# Nanobody mutations against a viral A-type inclusion protein

The target is the viral A-type inclusion protein from Bacteroidota.

Target sequence: MIKKILLPLFAFSLVMACNNEGKEEQDEQESKNEVAKTPVDSLYEEVMSGHDEVMPKMGKVRGAQARAKVLLDSISQLPLKAQEAVAGWKKDLESLVSELNNADFSMDKWMTEFKMDSAENDPGLRLKYLAGEKEKVMKVKDAVLGGLARADSLLKAKTAMQ

Starting nanobody, numbered sequentially along its chain: EVQLVESGGGLVQPGGSLRLSCAASGFTFKLYPMSWVRQAPGKGLEWVADIGVSGKFIYYVDSVKGRFTISRDNAKKSLYLQMNSLRAEDTAVYYCARSVLSYGHFGKIDHRGQGTLVTVSS

Modelled complex:
Amino acid sequence: MIKKILLPLFAFSLVMACNNEGKEEQDEQESKNEVAKTPVDSLYEEVMSGHDEVMPKMGKVRGAQARAKVLLDSISQLPLKAQEAVAGWKKDLESLVSELNNADFSMDKWMTEFKMDSAENDPGLRLKYLAGEKEKVMKVKDAVLGGLARADSLLKAKTAMQ
Amino acid sequence: EVQLVESGGGLVQPGGSLRLSCAASGFTFKLYPMSWVRQAPGKGLEWVADIGVSGKFIYYVDSVKGRFTISRDNAKKSLYLQMNSLRAEDTAVYYCARSVLSYGHFGKIDHRGQGTLVTVSS
Repeated sequence: MIKKILLPLFAFSLVMACNNEGKEEQDEQESKNEVAKTPVDSLYEEVMSGHDEVMPKMGKVRGAQARAKVLLDSISQLPLKAQEAVAGWKKDLESLVSELNNADFSMDKWMTEFKMDSAENDPGLRLKYLAGEKEKVMKVKDAVLGGLARADSLLKAKTAMQ
Repeated sequence: EVQLVESGGGLVQPGGSLRLSCAASGFTFKLYPMSWVRQAPGKGLEWVADIGVSGKFIYYVDSVKGRFTISRDNAKKSLYLQMNSLRAEDTAVYYCARSVLSYGHFGKIDHRGQGTLVTVSS
């Protein structure tokens, strides 16, 4: 009985050694296989990279919205003749606020609706889902980056004139 | 069942170091952004660090920048926090957390572990 229990423990140690040797070959091959990404894994990382690149810029989006709104309020307090002198810039600021609002909304909507594990056990369906989500997140990225570039142009130019 | 098990906490002197580990199970770890959050005695939950799914995007609260390093190993389903130059104000229960997408510090936490206590004291 004790030798049979020790034989399972010895066989467990031998199984650990076998598992270790087979596991080491398996682990080396599994490690190499784990480094080699499936098409699903690669596409998922593309979708998430789109998100991860844009997410830290959302503070800048909200900052630009706030600056533009403050400037619009300041313009509204000017005498009418002075408001006419900056009418083109006022119109551009209103357009910028709308553009940044849409970018902010699109980012929030995408993050709320995206299902990270959708069809996780069906590679074909998951590829289809992730392809659609890649297209959506890339549109959100373009809206955020485009809005920020336009904000830099409109807000920095006015700051430089001051 | 989603399980997150933290380890590596303990008592350490100011200026010391600790390495926290988190073992994840019951979900596909590589799909989720992960976070470390902490709760100091008598205080609310504070976000500490975030790491994206590939490990490429990493963010810290300002009070730990340059002292703490978050990392992950997707093959081992593990999350880590290397804490150097520890201060008394770092005393807290540290939680490993799984995130969903949201604004701010990589988003809302939908699951966290039971935590590991870090005490920084002379």

All structures and outcomes here come from computer prediction, not from laboratory measurement.

## Step 1: Thr28Arg and Val53Arg

Suppose Thr28Arg and Val53Arg are introduced into the binder. What happens to binding?

Prediction: It probably weakens greatly. In the starting binder, Thr28 in CDR1 hydrogen-bonds to target Glu120, and Val53 in CDR2 rests against target Tyr44 and Met48. The variant has no reliable pose. A long, charged arginine may suit that hydrophobic patch poorly, but either mutation could be responsible.

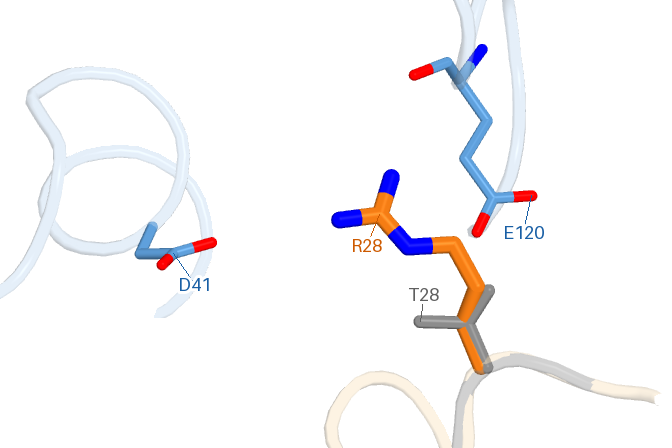
Thr28Arg overlaid on the earlier pose, with the old side chain gray, the new one orange, and target Asp41 and Glu120 blue. Only one of the repeated predictions is pictured each time, with dashes for its possible hydrogen bonds; only those that persist from model to model count as bonds in the text.

## Step 2: Leu31Asp

If we introduce Leu31Asp, what happens to binding?

Prediction: Binding decreases sharply. Binder Leu31 in CDR1 lies against target Tyr44, Asp117 and Glu120, and its backbone hydrogen-bonds to Tyr44. With aspartate, no convincing complex forms, plausibly because it removes hydrophobic surface and puts a negative charge beside two acidic residues.

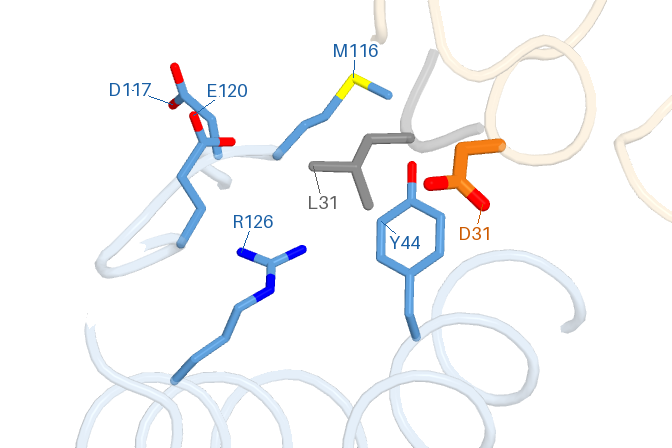
Leu31Asp beside target Tyr44, Asp117 and Glu120.

## Step 3: Ser102Thr and Tyr103Thr

Claim: the Ser102Thr and Tyr103Thr variant binds better than the running best. Agree or disagree?

Prediction: Disagree; it is about equal. In CDR3, binder Ser102 only grazes the target, whereas Tyr103 contacts target Met58, Arg62, Met107, Asp108 and Met111 and hydrogen-bonds to Asp104 and Asp108. Neither threonine keeps a steady contact, and the pose shifts. The contacts do not explain why so much loss costs so little.

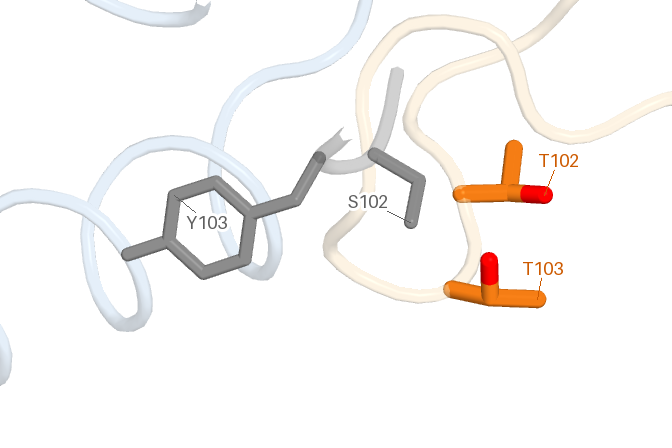
Tyr103Thr and Ser102Thr, with the old binder overlaid on the new pose and no target residue near enough to draw.

## Step 4: Thr28Tyr and Ser54Lys

Do Thr28Tyr and Ser54Lys make the binder less effective?

Prediction: Yes, far less effective. Tyrosine replaces the small threonine that bonds to target Glu120, while lysine replaces a CDR2 serine that brushes target Glu45. The variant cannot be placed reliably. Added bulk may be the problem, though at which position is unclear.

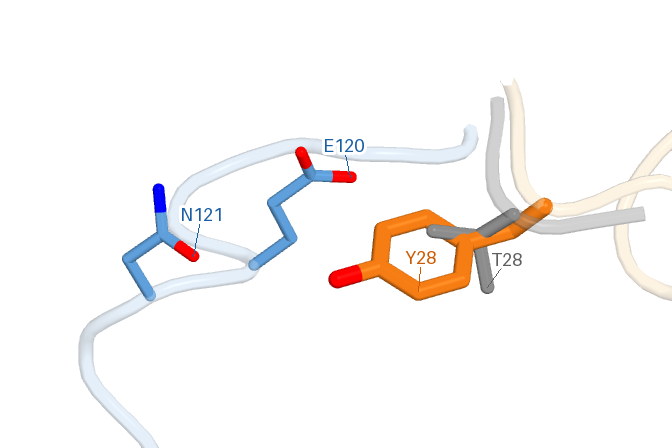
Thr28Tyr near target Glu120 and Asn121.

## Step 5: Thr28Tyr and Leu101Val

Suppose the binder receives Thr28Tyr and Leu101Val. How does binding respond?

Prediction: It likely becomes much weaker. Binder Leu101 in CDR3 nestles among target Met48, His51, Trp110, Met111, Phe114 and Met116. The shorter valine may underfill this largely hydrophobic pocket, but no dependable pose emerges, and Thr28Tyr could also account for the loss.

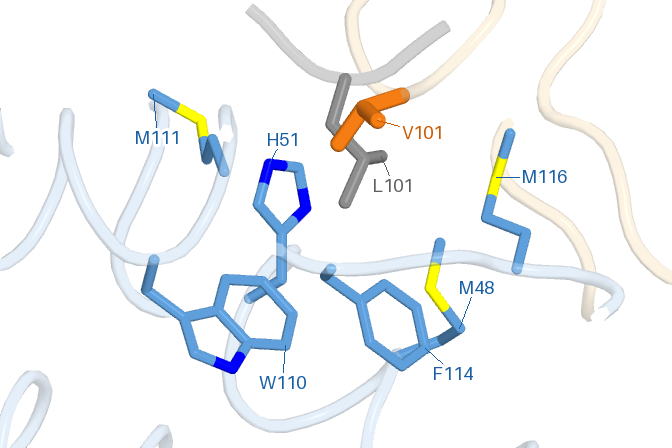
Leu101Val overlaid on the earlier pose, among target Met48, His51, Trp110 and Phe114.

## Step 6: Tyr103Glu

If we introduce Tyr103Glu, what happens to binding?

Prediction: Binding stays about the same. Glutamate gives up the tyrosine's broad contacts and only skims target Met55. As the pose shifts, binder Val53 gains target Glu45 and binder Leu31 loses target Glu120. Repositioning may compensate for the missing ring. The starting design remains the running best.

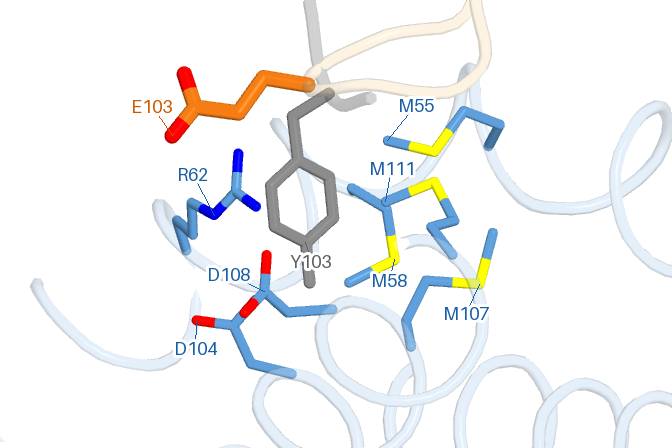
Tyr103Glu with target Met55, Arg62, Asp104 and Asp108.

## Step 7: Leu31Ile and Tyr32Asn

Claim: the Leu31Ile and Tyr32Asn variant outbinds the running best. Agree or disagree?

Prediction: Agree, it binds better. Binder Ile31 keeps the backbone hydrogen bond to target Tyr44 and the packing against Tyr44 and Asp117, but leaves Glu120. Binder Asn32 hardly reaches target Met116, where tyrosine made firm contact. The pose shifts, and binder Tyr103 loses target Met58 and Met107. These losses do not explain the gain. Both mutations carry forward.

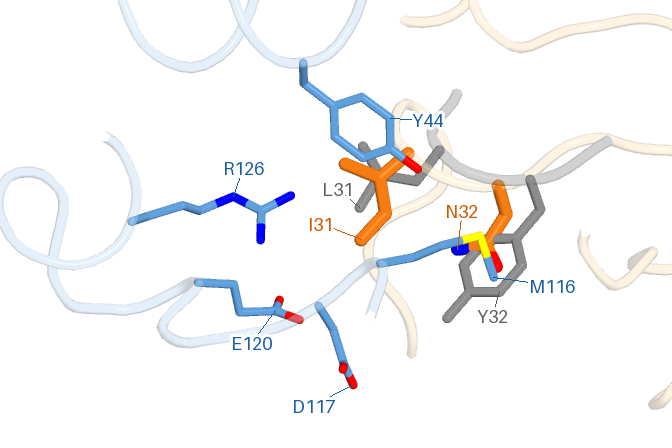
Leu31Ile and Tyr32Asn beside target Tyr44, Met116 and Asp117.

## Step 8: Gly52Met, Phe57His and Gly104Ser

Do Gly52Met, Phe57His and Gly104Ser make the binder less effective?

Prediction: No, more effective. In CDR2, binder Met52 presses against target Asp52, which glycine scarcely reached. Binder His57 also contacts Asp52, whereas phenylalanine spanned target Ser49, Asp52 and Glu53. Binder position 104 in CDR3 has no steady contact before or after.

In the shifted pose, binder Pro33 gains target Met116, binder Tyr103 regains target Met58 and Met107, and binder Tyr59 leaves target Pro56. Added packing may help, but no single mutation can take the credit. All three carry forward.

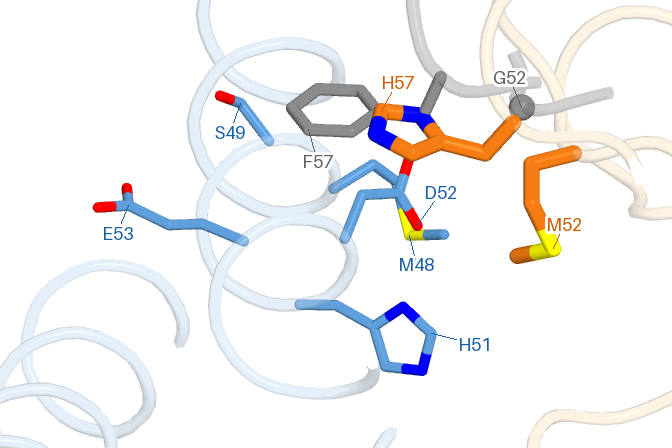
Phe57His and Gly52Met near target Ser49, Asp52 and Glu53.

## Step 9: Ile31Leu

Suppose Ile31Leu is introduced. What happens to binding?

Prediction: It probably weakens. Leucine keeps the contacts with target Tyr44 and Asp117 and adds Glu120 as the pose shifts, so an extra contact need not help. This lone mutation isolates a preference for isoleucine, whose branch nearer the backbone may fit better. Binder Ile31 stays.

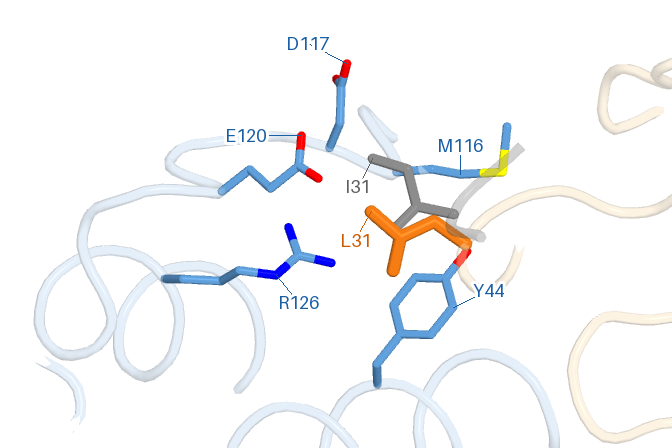
Ile31Leu beside target Tyr44, Asp117 and Glu120.

## Step 10: Thr28Arg, His57Arg and Tyr103Leu

If we introduce Thr28Arg, His57Arg and Tyr103Leu, what happens to binding?

Prediction: Binding decreases. The pose shifts, and binder Arg28 trades the hydrogen bond to target Glu120 for a salt bridge with Asp41, while approaching the like-charged target Arg126. Binder Arg57 still meets target Asp52. Binder Leu103 retains some packing but loses the hydrogen bonds to target Asp104. Repulsion and lost bonds may outweigh the new bridge.

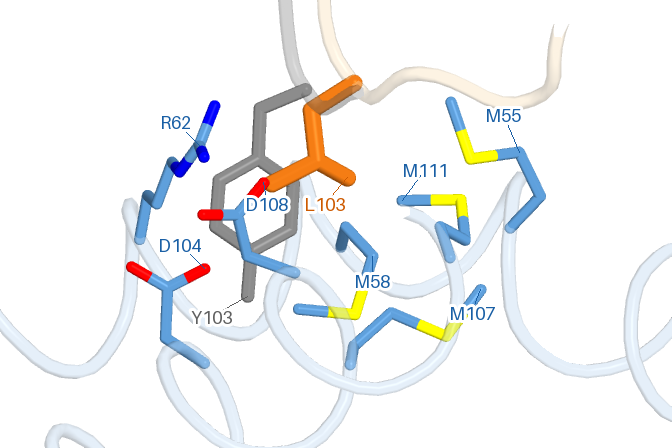
Tyr103Leu among target Met55, Met58, Asp104 and Met111.

## Step 11: Pro33Met, His57Asn and Tyr103Asp

Claim: the Pro33Met, His57Asn and Tyr103Asp variant binds better than the running best. Agree or disagree?

Prediction: Disagree; it binds far worse. In a shifted pose, binder position 33 in CDR1 moves from target Met116 to Met48, and binder Asn57 hydrogen-bonds to target Asp52. Binder Asp103 forms a salt bridge with target Arg62 but loses much of the tyrosine's packing and its bonds to Asp104. The new polar contacts apparently fail to compensate.

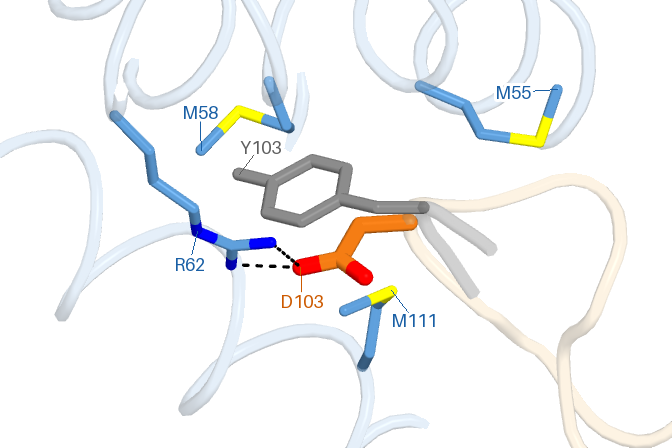
Tyr103Asp near target Met58, Arg62 and Met111, with the old binder overlaid on the new pose.

## Step 12: Ile31Leu and Tyr103Pro

Do Ile31Leu and Tyr103Pro make the binder less effective?

Prediction: Yes, less effective. Binder Leu31 again reaches target Glu120. Of the tyrosine's partners, proline keeps only target Asp108 and Met111, while binder Phe106 picks up target Met55. Ile31Leu is already unfavorable alone, so the proline's share is uncertain.

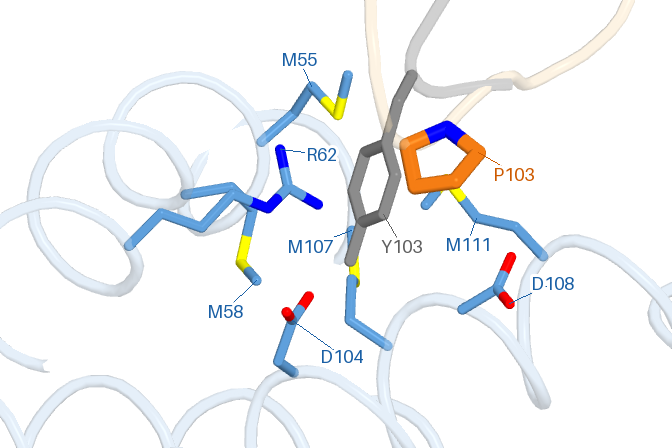
Tyr103Pro near target Met55, Asp108 and Met111.

## Step 13: Ile31Val, Met52Ser and Tyr103Ser

Suppose the binder receives Ile31Val, Met52Ser and Tyr103Ser. How does binding respond?

Prediction: It likely weakens greatly. All three side chains shrink, and the pose moves. Binder Val31 holds target Tyr44 but swaps Asp117 for Met116. Binder Ser52 only grazes target Asp52, and binder Ser103 scarcely reaches target Arg62 and Met111. The combined loss of packing is a plausible cause.

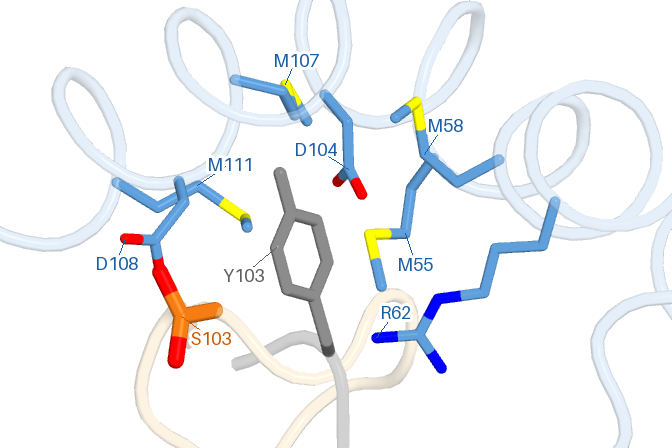
Tyr103Ser near target Arg62, Asp104 and Met111.

## Step 14: Thr28Glu and Leu101Thr

If we introduce Thr28Glu and Leu101Thr, what happens to binding?

Prediction: Binding falls steeply. No trustworthy pose remains. Glutamate may be repelled by target Glu120, the partner of binder Thr28. A small, polar threonine at binder position 101 may also replace leucine poorly against target Trp110 and Phe114. The two effects cannot be separated.

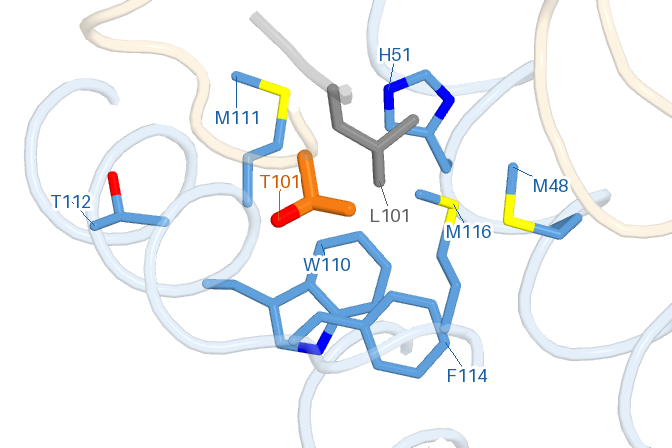
Leu101Thr overlaid on the earlier pose, among target His51, Trp110, Met111 and Phe114.

## Step 15: Ser102Gly and Tyr103Arg

Claim: the Ser102Gly and Tyr103Arg variant outbinds the running best. Agree or disagree?

Prediction: Disagree; it binds much worse. In the running best, Ser102 brushes target Met55 and Met111, and Tyr103 lies against target Arg62 and nearby methionines. The variant finds no reliable placement. Glycine may loosen CDR3, and arginine may be repelled by Arg62.

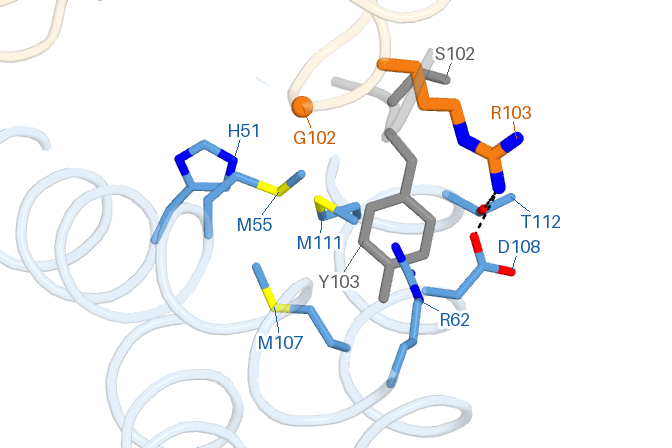
Tyr103Arg and Ser102Gly near target Met55, Arg62 and Met111.

## Step 16: His57Trp, Ser102Thr and Tyr103Met

Do His57Trp, Ser102Thr and Tyr103Met make the binder less effective?

Prediction: Yes, far less effective. Although the pose shifts, binder Trp57 and Thr102 keep their predecessors' contacts. Binder Met103 packs against target Met58, Met107, Asp108 and Met111, but loses Met55, Arg62 and the hydrogen bonds to Asp104. Those losses may matter, as may the tryptophan's bulk.

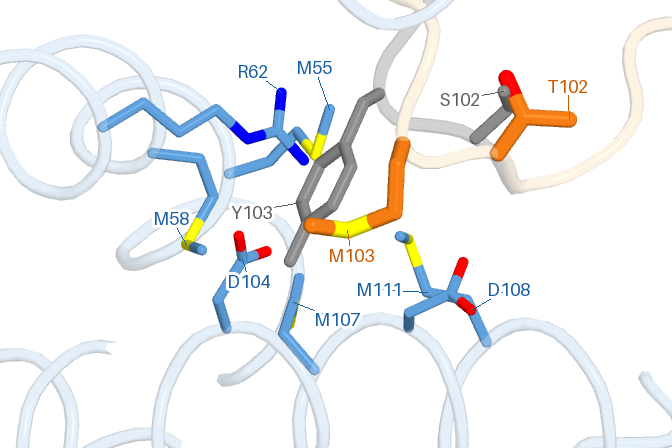
Tyr103Met and Ser102Thr near target Met58, Asp104 and Met111, with the old binder overlaid on the new pose.

## Step 17: Asn32Tyr

Suppose Asn32Tyr is introduced. What happens to binding?

Prediction: It likely improves. Binder Asn32 only skims target Met116. In a shifted pose, the restored tyrosine rests on Met116 and hydrogen-bonds to target Asp117. A ring tipped with a hydroxyl seems well suited to these neighboring nonpolar and acidic residues. Together with step 9, this suggests that Leu31Ile drives the gain in step 7. Asn32Tyr carries forward.

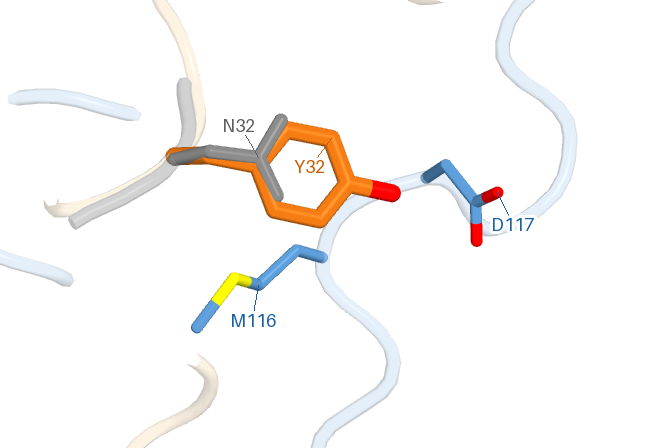
Asn32Tyr beside target Met116 and Asp117.

## Step 18: His57Asn, Leu101Ile and Tyr103Arg

If we introduce His57Asn, Leu101Ile and Tyr103Arg, what happens to binding?

Prediction: Binding decreases sharply. The pose shifts, with binder Asn57 keeping target Asp52 and binder Ile101 losing target Met48. Binder Arg103 forms salt bridges with target Asp104 and Asp108, but leaves the methionines and sits near the positive Arg62. Lost packing and repulsion may outweigh the bridges. The running best is unchanged.

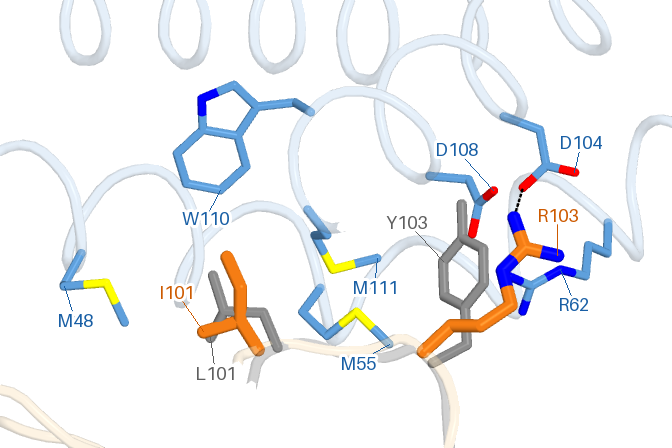
Tyr103Arg and Leu101Ile among target Met48, Arg62, Asp104 and Asp108.

## The overall best design

The design from step 17 ranks highest: EVQLVESGGGLVQPGGSLRLSCAASGFTFKIYPMSWVRQAPGKGLEWVADIMVSGKHIYYVDSVKGRFTISRDNAKKSLYLQMNSLRAEDTAVYYCARSVLSYSHFGKIDHRGQGTLVTVSS

It differs from the start by Leu31Ile, Gly52Met, Phe57His and Gly104Ser. Its interface is confidently modelled, and it is predicted to bind far better than the starting design.

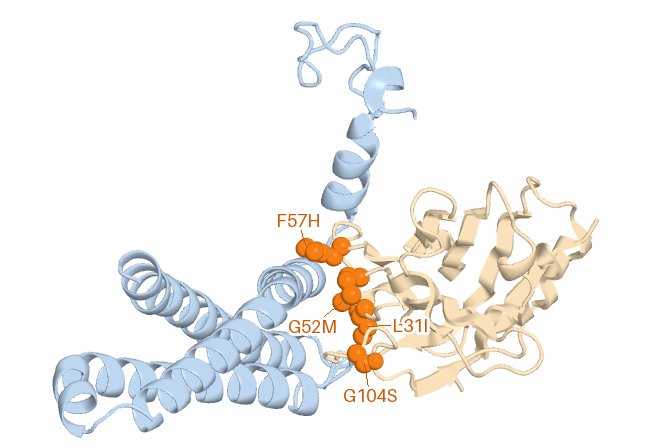
The final complex, with the target pale blue, the binder pale orange, and side chains that differ from the start as orange spheres.

## What this target wants from a binder

In CDR1, the predictions favor isoleucine at binder position 31, against target Tyr44, Met116 and Asp117, and tyrosine at 32, against Met116 and Asp117. Single mutations support both choices. The best design also keeps binder Thr28 hydrogen-bonded to target Glu120 and binder Lys30 paired with target Asp41.

In CDR2, they favor binder Met52 and His57 against target Asp52, although these arrive only as a set with binder Ser104. The small, hydrophobic binder Val53 covers target Tyr44 and Met48.

In CDR3, they favor leucine at binder position 101, in the pocket around target Trp110 and Phe114. Tyrosine at 103 combines packing on methionines with hydrogen bonds to target Asp104. Its importance is less certain: the starting design tolerates threonine or glutamate there, and every later replacement comes with other mutations.

The predictions argue against aspartate at binder position 31, and against combinations that replace Thr28 or Leu101 or give up packing for a salt bridge.